Q: The target is muconolactone Delta-isomerase from Actinomycetes: MEFLVRTENLLPPETSDETRERLRAAERERAQQLRAAGTLKRLWRVPGRNATVGLYEAEDPAVLHEALTSLPMWKWMDVRVEALATHPQER

The starting binder is a nanobody: EVQLVESGGGLVQPGGSLTLSCAASGFTISDYFMAWYRQAPGKKRELVAGIGRYGRVVYMDSVKGRFTISRDNAKNSVYLQMNSLRAEDTAVYYCAASGIRGVRLEYWGQGTLVTVSS

Co-folded model of the target and the binder:
Amino acid sequence: MEFLVRTENLLPPETSDETRERLRAAERERAQQLRAAGTLKRLWRVPGRNATVGLYEAEDPAVLHEALTSLPMWKWMDVRVEALATHPQER
Amino acid sequence: EVQLVESGGGLVQPGGSLTLSCAASGFTISDYFMAWYRQAPGKKRELVAGIGRYGRVVYMDSVKGRFTISRDNAKNSVYLQMNSLRAEDTAVYYCAASGIRGVRLEYWGQGTLVTVSS
């Protein structure tokens, strides 16, 4: 199944630059692992917002949840998930 | 004209409860990360609780389990239920809104004083 995951980052603005960069580096590393596994297919930045859209592939919502909760930023992620089905015109 | 107006502060005994309210005007809170900050005398302003537009809540460790943030988008308001209050919770509490466009807080209220005293 494919899922469209919309994420807003709630990391407090007073977070130090050192802490922010450490968390971002860990997030990038984990995201690369999810790409290699085929779980994270594509990632977009949303212009004008501190927000990301990701296209994920997982067997079911529980597997998707495990992938999302494995991200270092999970504590600060405000997410909305839309499950997607193959459109007949794409078959 | 944008305003955030806090209310509900006051004097309370240790172990008591208060509900803080924040009414927003001039913008719609449904698109914003909303937060409560506090500042005690001689200390830096610190995040107490925050609530994202999709409903994620975050709390500082010392208030987790005692405080509850909520929002009512229909009333354009944010609330902080404070239970089991302690002397160290004494502070001016501020409502704040973080714009979706960045990590900076765009709007601040004037604050409401909470005093927890024996």
């Amino acid at each position: 199944m494919e899922f469209l995951v919309r994420t807003e980052n709630l990391l407090p603005p007073e977070t130090s630059d050192e802490t922010r960069e450490r968390l971002r580096a860990a997030e990038r590393e984990r995201a690369q692992q999810l790409r290699a596994a085929g779980t994270l297919k594509r990632l977009w930045r949303v212009p004008g917002r501190n927000a990301t859209v990701g296209l994920y592939e997982a067997e079911d919502p529980a597997v998707l949840h495990e992938a999302l909760t494995s991200l270092p930023m999970w504590k600060w992620m405000d997410v909305r998930v839309e499950a997607l089905a193959t459109h007949p015109q794409e078959r | 004209e944008v305003q955030l107006v806090e209310s509900g502060g006051g004097l309370v005994q240790p172990g008591g409860s208060l509900t803080l309210s924040c009414a927003a005007s001039g913008f719609t809170i449904s698109d914003y990360f909303m937060a409560w900050y506090r500042q005690a005398p001689g200390k830096k302003r610190e995040l107490v609780a925050g609530i994202g537009r999709y409903g994620r809540v975050v709390y500082m460790d010392s208030v987790k389990g005692r405080f509850t943030i909520s929002r009512d988008n229909a009333k354009n308001s944010v609330y902080l239920q404070m239970n089991s209050l302690r002397a160290e919770d004494t502070a001016v509490y501020y409502c704040a809104a973080s714009g979706i466009r960045g990590v900076r807080l765009e709007y601040w209220g004037q604050g409401t004083l909470v005093t927890v005293s024996s």

A: Every gain, loss or lack of change described here, like every structure, is computed rather than measured.

Q: With each chain numbered sequentially and the starting nanobody as the reference, the first edit is Arg56→Trp in CDR2. This arginine lies against target Leu10, Trp74, Lys75, Met77 and Asp78, hydrogen-bonding to the backbone of Trp74, Lys75 and Met77 and, through its own backbone, to Asp78. What happens?

A: The edit is predicted to weaken binding greatly, and the candidate has no reliable placement on the target. A rigid indole probably cannot reproduce the hydrogen bonds that arginine spreads along the target backbone.

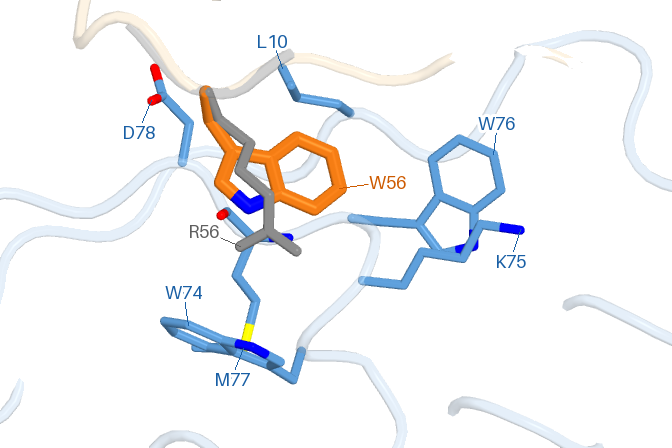
Arg56→Trp is laid onto the reference pose, with the old side chain gray, the new one orange, and target Leu10 and Trp74 through Asp78 blue. Only one of the repeated predictions is pictured each time, with dashes for its possible hydrogen bonds; the discussion ignores those that don't recur across predictions.

Q: Binder Arg53, also in CDR2, forms a salt bridge with target Glu8, sits near the like-charged Arg49 and bonds through its backbone to Asp78. How does Arg53→Tyr fare?

A: It is far inferior by the score, and its position on the target is uncertain. Losing the salt bridge likely costs more than any relief from repulsion by Arg49.

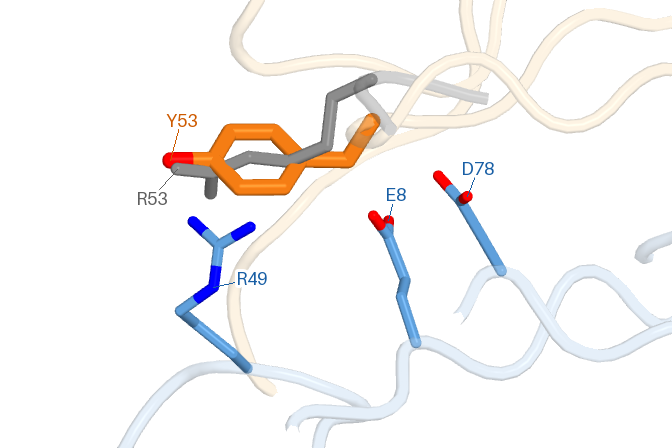
Arg53→Tyr is shown with target Glu8, Arg49 and Asp78.

Q: In CDR3, binder Ile100 rests against target Arg49. What about Ile100→Ser?

A: Predicted binding is about the same, so the reference stays. Serine only grazes target Gly48 and Arg49, suggesting that the bulky hydrophobic side chain contributes little.

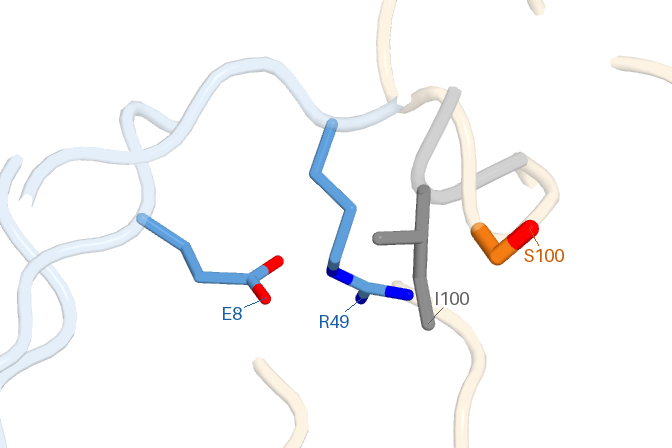
Ile100→Ser is shown with target Glu8 and Arg49.

Q: The next candidate combines Arg53→Gln and Arg56→Val, changing the binder's partners for target Glu8 and for the backbone around Trp74. What is the result?

A: Together they are predicted to impair binding severely, and no dependable complex emerges. Glutamine has no charge to pair with Glu8, and valine's side chain cannot hydrogen-bond. Either could matter, and their effects cannot be separated here.

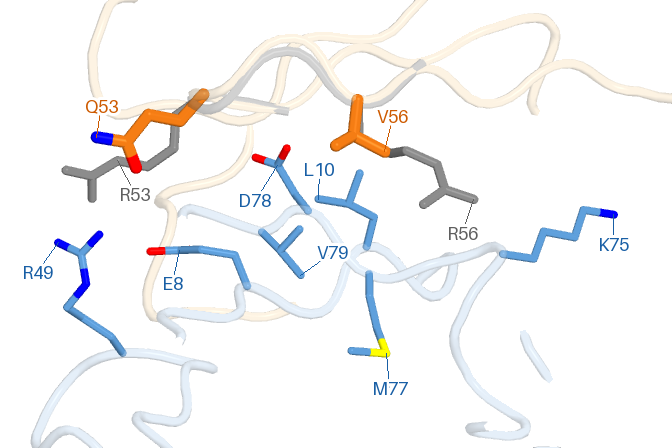
Arg53→Gln and Arg56→Val are laid onto the reference pose near target Glu8, Leu10, Arg49, Lys75, Met77 and Asp78.

Q: Binder Phe33 in CDR1 touches target Leu10. Binder Tyr54 in CDR2 lies across target Glu8, Asp78, Val79 and Arg80, with a backbone hydrogen bond to Asp78. What do Phe33→Pro and Tyr54→Asp do together?

A: This candidate is far inferior by the score and cannot be placed with confidence. Proline may distort the backbone, while aspartate would bring negative charge close to Glu8 and Asp78. Neither edit can be singled out.

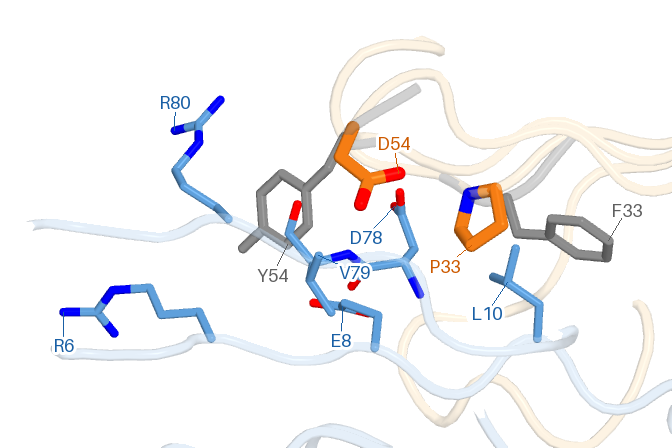
Phe33→Pro and Tyr54→Asp are laid onto the reference pose near target Glu8, Leu10, Asp78 and Arg80.

Q: Binder Arg101 in CDR3 only brushes target Gly48, Arg49 and Asn50. Does Arg101→Gly change anything?

A: The candidate is about level by the score, and the reference keeps its arginine. Glycine skims the same residues, so the long side chain seems to add little in this setting.

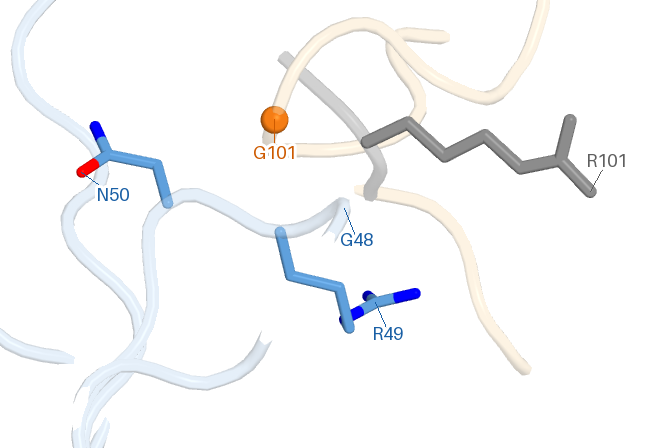
Arg101→Gly is shown with target Gly48, Arg49 and Asn50.

Q: Binder Gly52 in CDR2 makes faint contact with target Leu10 and Asp78. How about Gly52→Arg?

A: It is predicted to weaken binding sharply, leaving no trustworthy bound arrangement. Glycine probably lets the loop approach the target closely, with too little room for a long side chain.

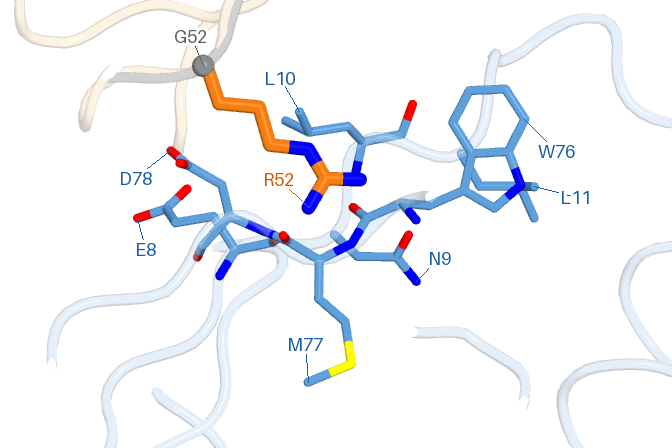
Gly52→Arg is laid onto the reference pose near target Glu8 through Leu11 and Trp76 through Asp78.

Q: What if Arg53→Tyr comes with Tyr54→Lys? Both original binder residues contact target Glu8 and hydrogen-bond through their backbones to Asp78.

A: The pair is predicted to impair binding greatly, and the geometry of the complex is unresolved. Arg53→Tyr already fares badly alone, and a positive charge one position along apparently does not compensate.

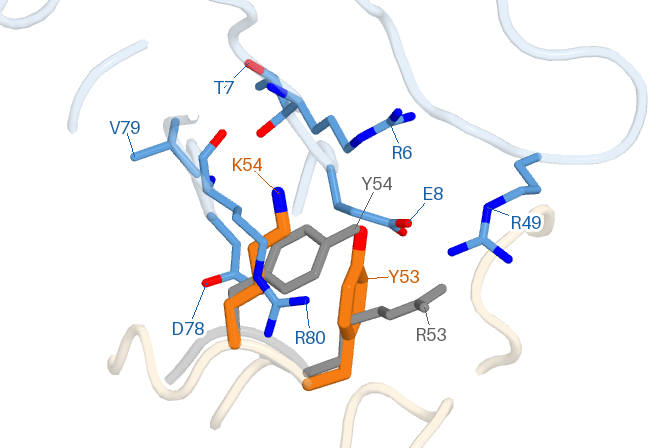
Arg53→Tyr and Tyr54→Lys are laid onto the reference pose near target Arg6, Glu8, Arg49, Asp78 and Arg80.

Q: Binder Val58 in CDR2 sits against target Trp76. What follows from Val58→Gly?

A: By the score it is far inferior, with no reliable pose. Glycine would remove a hydrophobic contact with the indole and may also loosen the nanobody's own strand.

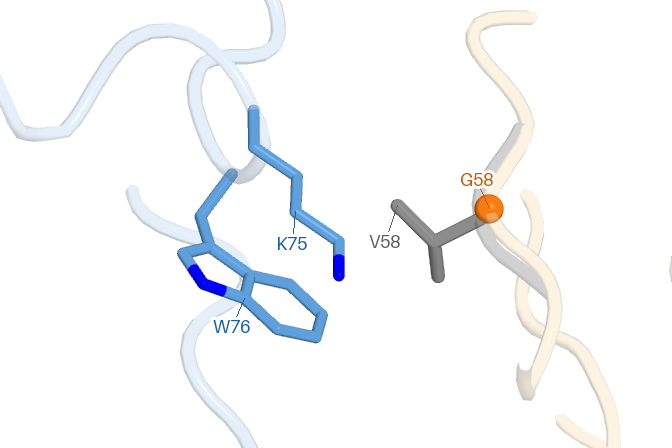
Val58→Gly is laid onto the reference pose beside target Lys75 and Trp76.

Q: And Tyr54→Gly alone, where the binder's ring covers target Glu8 and Asp78 through Arg80?

A: Binding is predicted to weaken greatly, and the nanobody finds no convincing position. Glycine could in principle keep the backbone hydrogen bond, so the loss suggests that the ring's broad contact with the target strands matters.

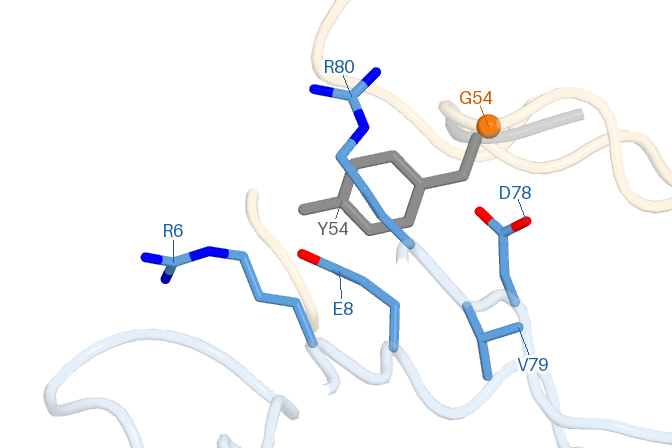
Tyr54→Gly is laid onto the reference pose near target Arg6, Glu8 and Asp78 through Arg80.

Q: Binder Val103 in CDR3 lightly touches target Pro13 and Asn50. How does Val103→Arg compare?

A: It is predicted to improve binding, and this candidate becomes the reference. Arg103 lies against target Arg20, while binder Arg101 gains a hydrogen bond between its backbone and that of target Asn50. These contacts may outweigh the repulsion expected from nearby target Arg20 and Arg24; charge matching does not explain the gain.

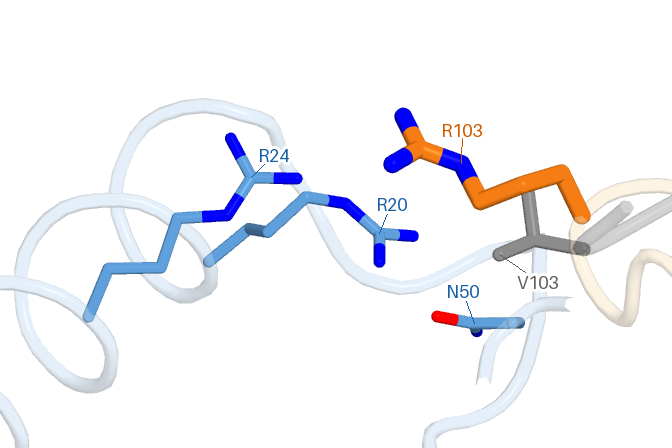
Val103→Arg is shown with target Arg20, Arg24 and Asn50.

Q: In this reference, binder Arg56 still hydrogen-bonds to the backbone of target Trp74, Lys75 and Met77. What does Arg56→Asn do?

A: The edit is predicted to impair binding severely, with no credible placement. Asparagine can donate hydrogen bonds but is probably too short to span this site. As with tryptophan and valine, arginine's combination of reach, charge and donors is missing.

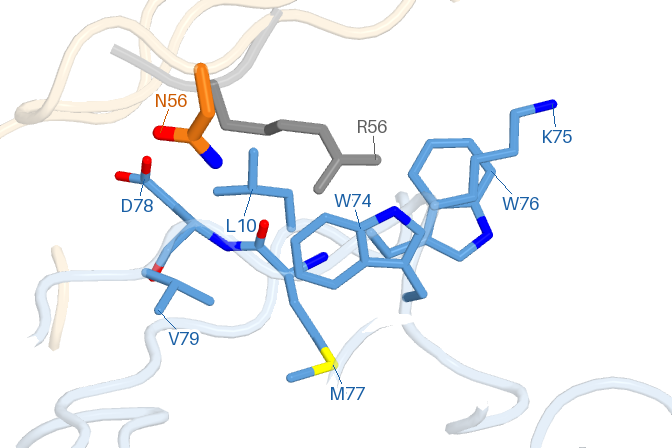
Arg56→Asn is laid onto the reference pose near target Leu10 and Trp74 through Val79.

Q: Next come Phe33→Tyr and Ile100→Ser together. Binder Phe33 contacts target Leu10, and Ile100 now rests on target Gly48 and Arg49. What is the outcome?

A: The candidate is superior by the score, so both edits join Arg103 in the reference. Tyr33 keeps the Leu10 contact, and Ser100 just skims target Gly48, Arg49 and Asn50. Serine's earlier neutrality hints that tyrosine helps, but that comparison lacks Arg103, so the credit remains open. The contacts offer no clear explanation.

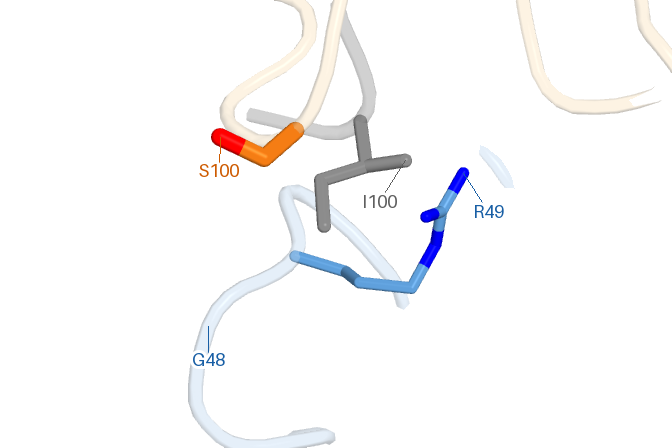
Ile100→Ser is shown with target Gly48 and Arg49.

Q: Binder Tyr54 now touches target Arg6 as well as Glu8, Asp78, Val79 and Arg80. What about Tyr54→Arg?

A: It is predicted to weaken binding greatly, and its pose is doubtful. Although Glu8 and Asp78 are acidic, Arg6 and Arg80 are basic. Taken with the aspartate, lysine and glycine candidates, this suggests that the mixed surface suits a broad, neutral ring.

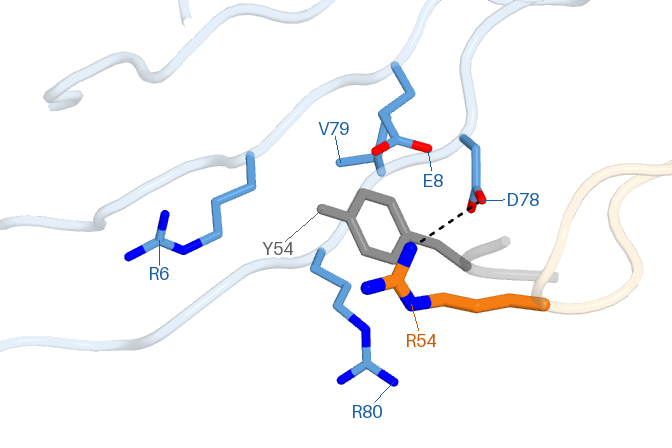
Tyr54→Arg is shown with target Arg6, Glu8 and Asp78 through Arg80.

Q: What does Arg101→Gly do in the current reference, where the backbone of binder Arg101 bonds to that of target Asn50?

A: Here it is predicted to strengthen binding greatly, and it is carried into the reference. Gly101 makes only light contact with target Glu8, Asn9, Leu10, Arg49 and Asn50. Elsewhere, binder Asp31 and Gly99 gain backbone hydrogen bonds to target Arg49, while binder Tyr54 loses its contact with Glu8. Glycine's flexibility may let CDR3 settle differently. Since the same edit is neutral in the starting nanobody, its benefit appears to depend on one or more of Tyr33, Ser100 and Arg103.

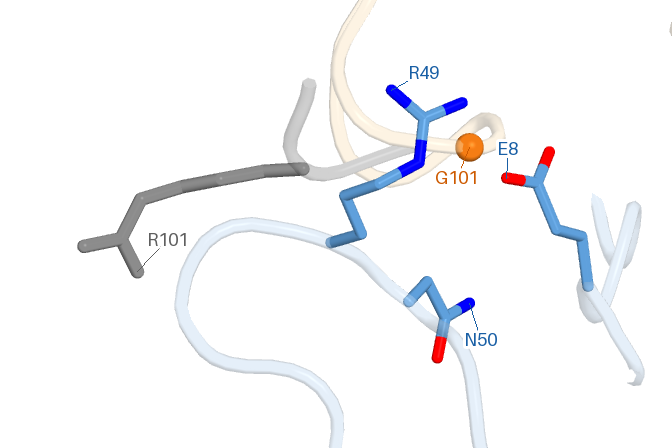
Arg101→Gly is shown with the previous binder laid onto the new pose, near target Glu8, Arg49 and Asn50.

Q: Binder Gly52 still only grazes target Leu10 and Asp78. How does Gly52→Lys fare?

A: It is far inferior by the score and yields no dependable complex. As with arginine here, crowding is a likely cause, though the added charge or the loss of glycine's backbone freedom could contribute.

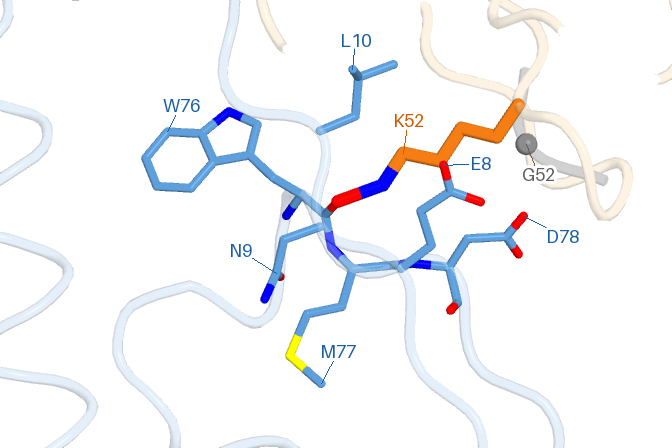
Gly52→Lys is shown with target Glu8 through Leu10 and Trp76 through Asp78.

Q: Which candidate is best overall?

A: The one carrying Phe33→Tyr, Ile100→Ser, Arg101→Gly and Val103→Arg is far superior to the start by the score, and its interface is confidently predicted. Its sequence is: EVQLVESGGGLVQPGGSLTLSCAASGFTISDYYMAWYRQAPGKKRELVAGIGRYGRVVYMDSVKGRFTISRDNAKNSVYLQMNSLRAEDTAVYYCAASGSGGRRLEYWGQGTLVTVSS

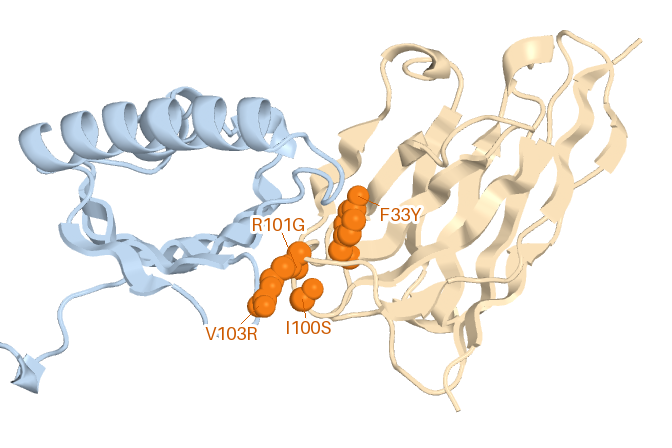
The whole final complex has the target pale blue, the binder pale orange and the side chains that differ from the start as orange spheres.

Q: What does this target want from a binder?

A: The predictions favor an intact CDR2, whose backbone from Arg53 to Arg56 hydrogen-bonds to target Asp78. They favor arginine at 53 to pair with target Glu8, an aromatic tyrosine at 54 over target Arg6 and Asp78 through Arg80, and arginine at 56 to reach the backbone of target Trp74 and Met77. On either side, binder Gly52 stays small and Val58 offers a hydrophobic surface to target Trp76.

Around that core, the best candidate has an aromatic ring at 33 against target Leu10. Binder Tyr37 and Leu105 meet target Glu14 and Pro13 respectively, though no edit tests them. In CDR3, the predictions favor small residues at 100 and 101 alongside Arg103, with the backbones of Gly99 and Ser100 bonding to target Arg49 and Asn50.

They disfavor long, charged side chains at 52, stripping the side chain from 54 or 58, trading the ring at 54 for a charge, and replacing either Arg53 or Arg56. CDR3 appears to offer more room for change, and an edit that is neutral there can become favorable once other positions differ.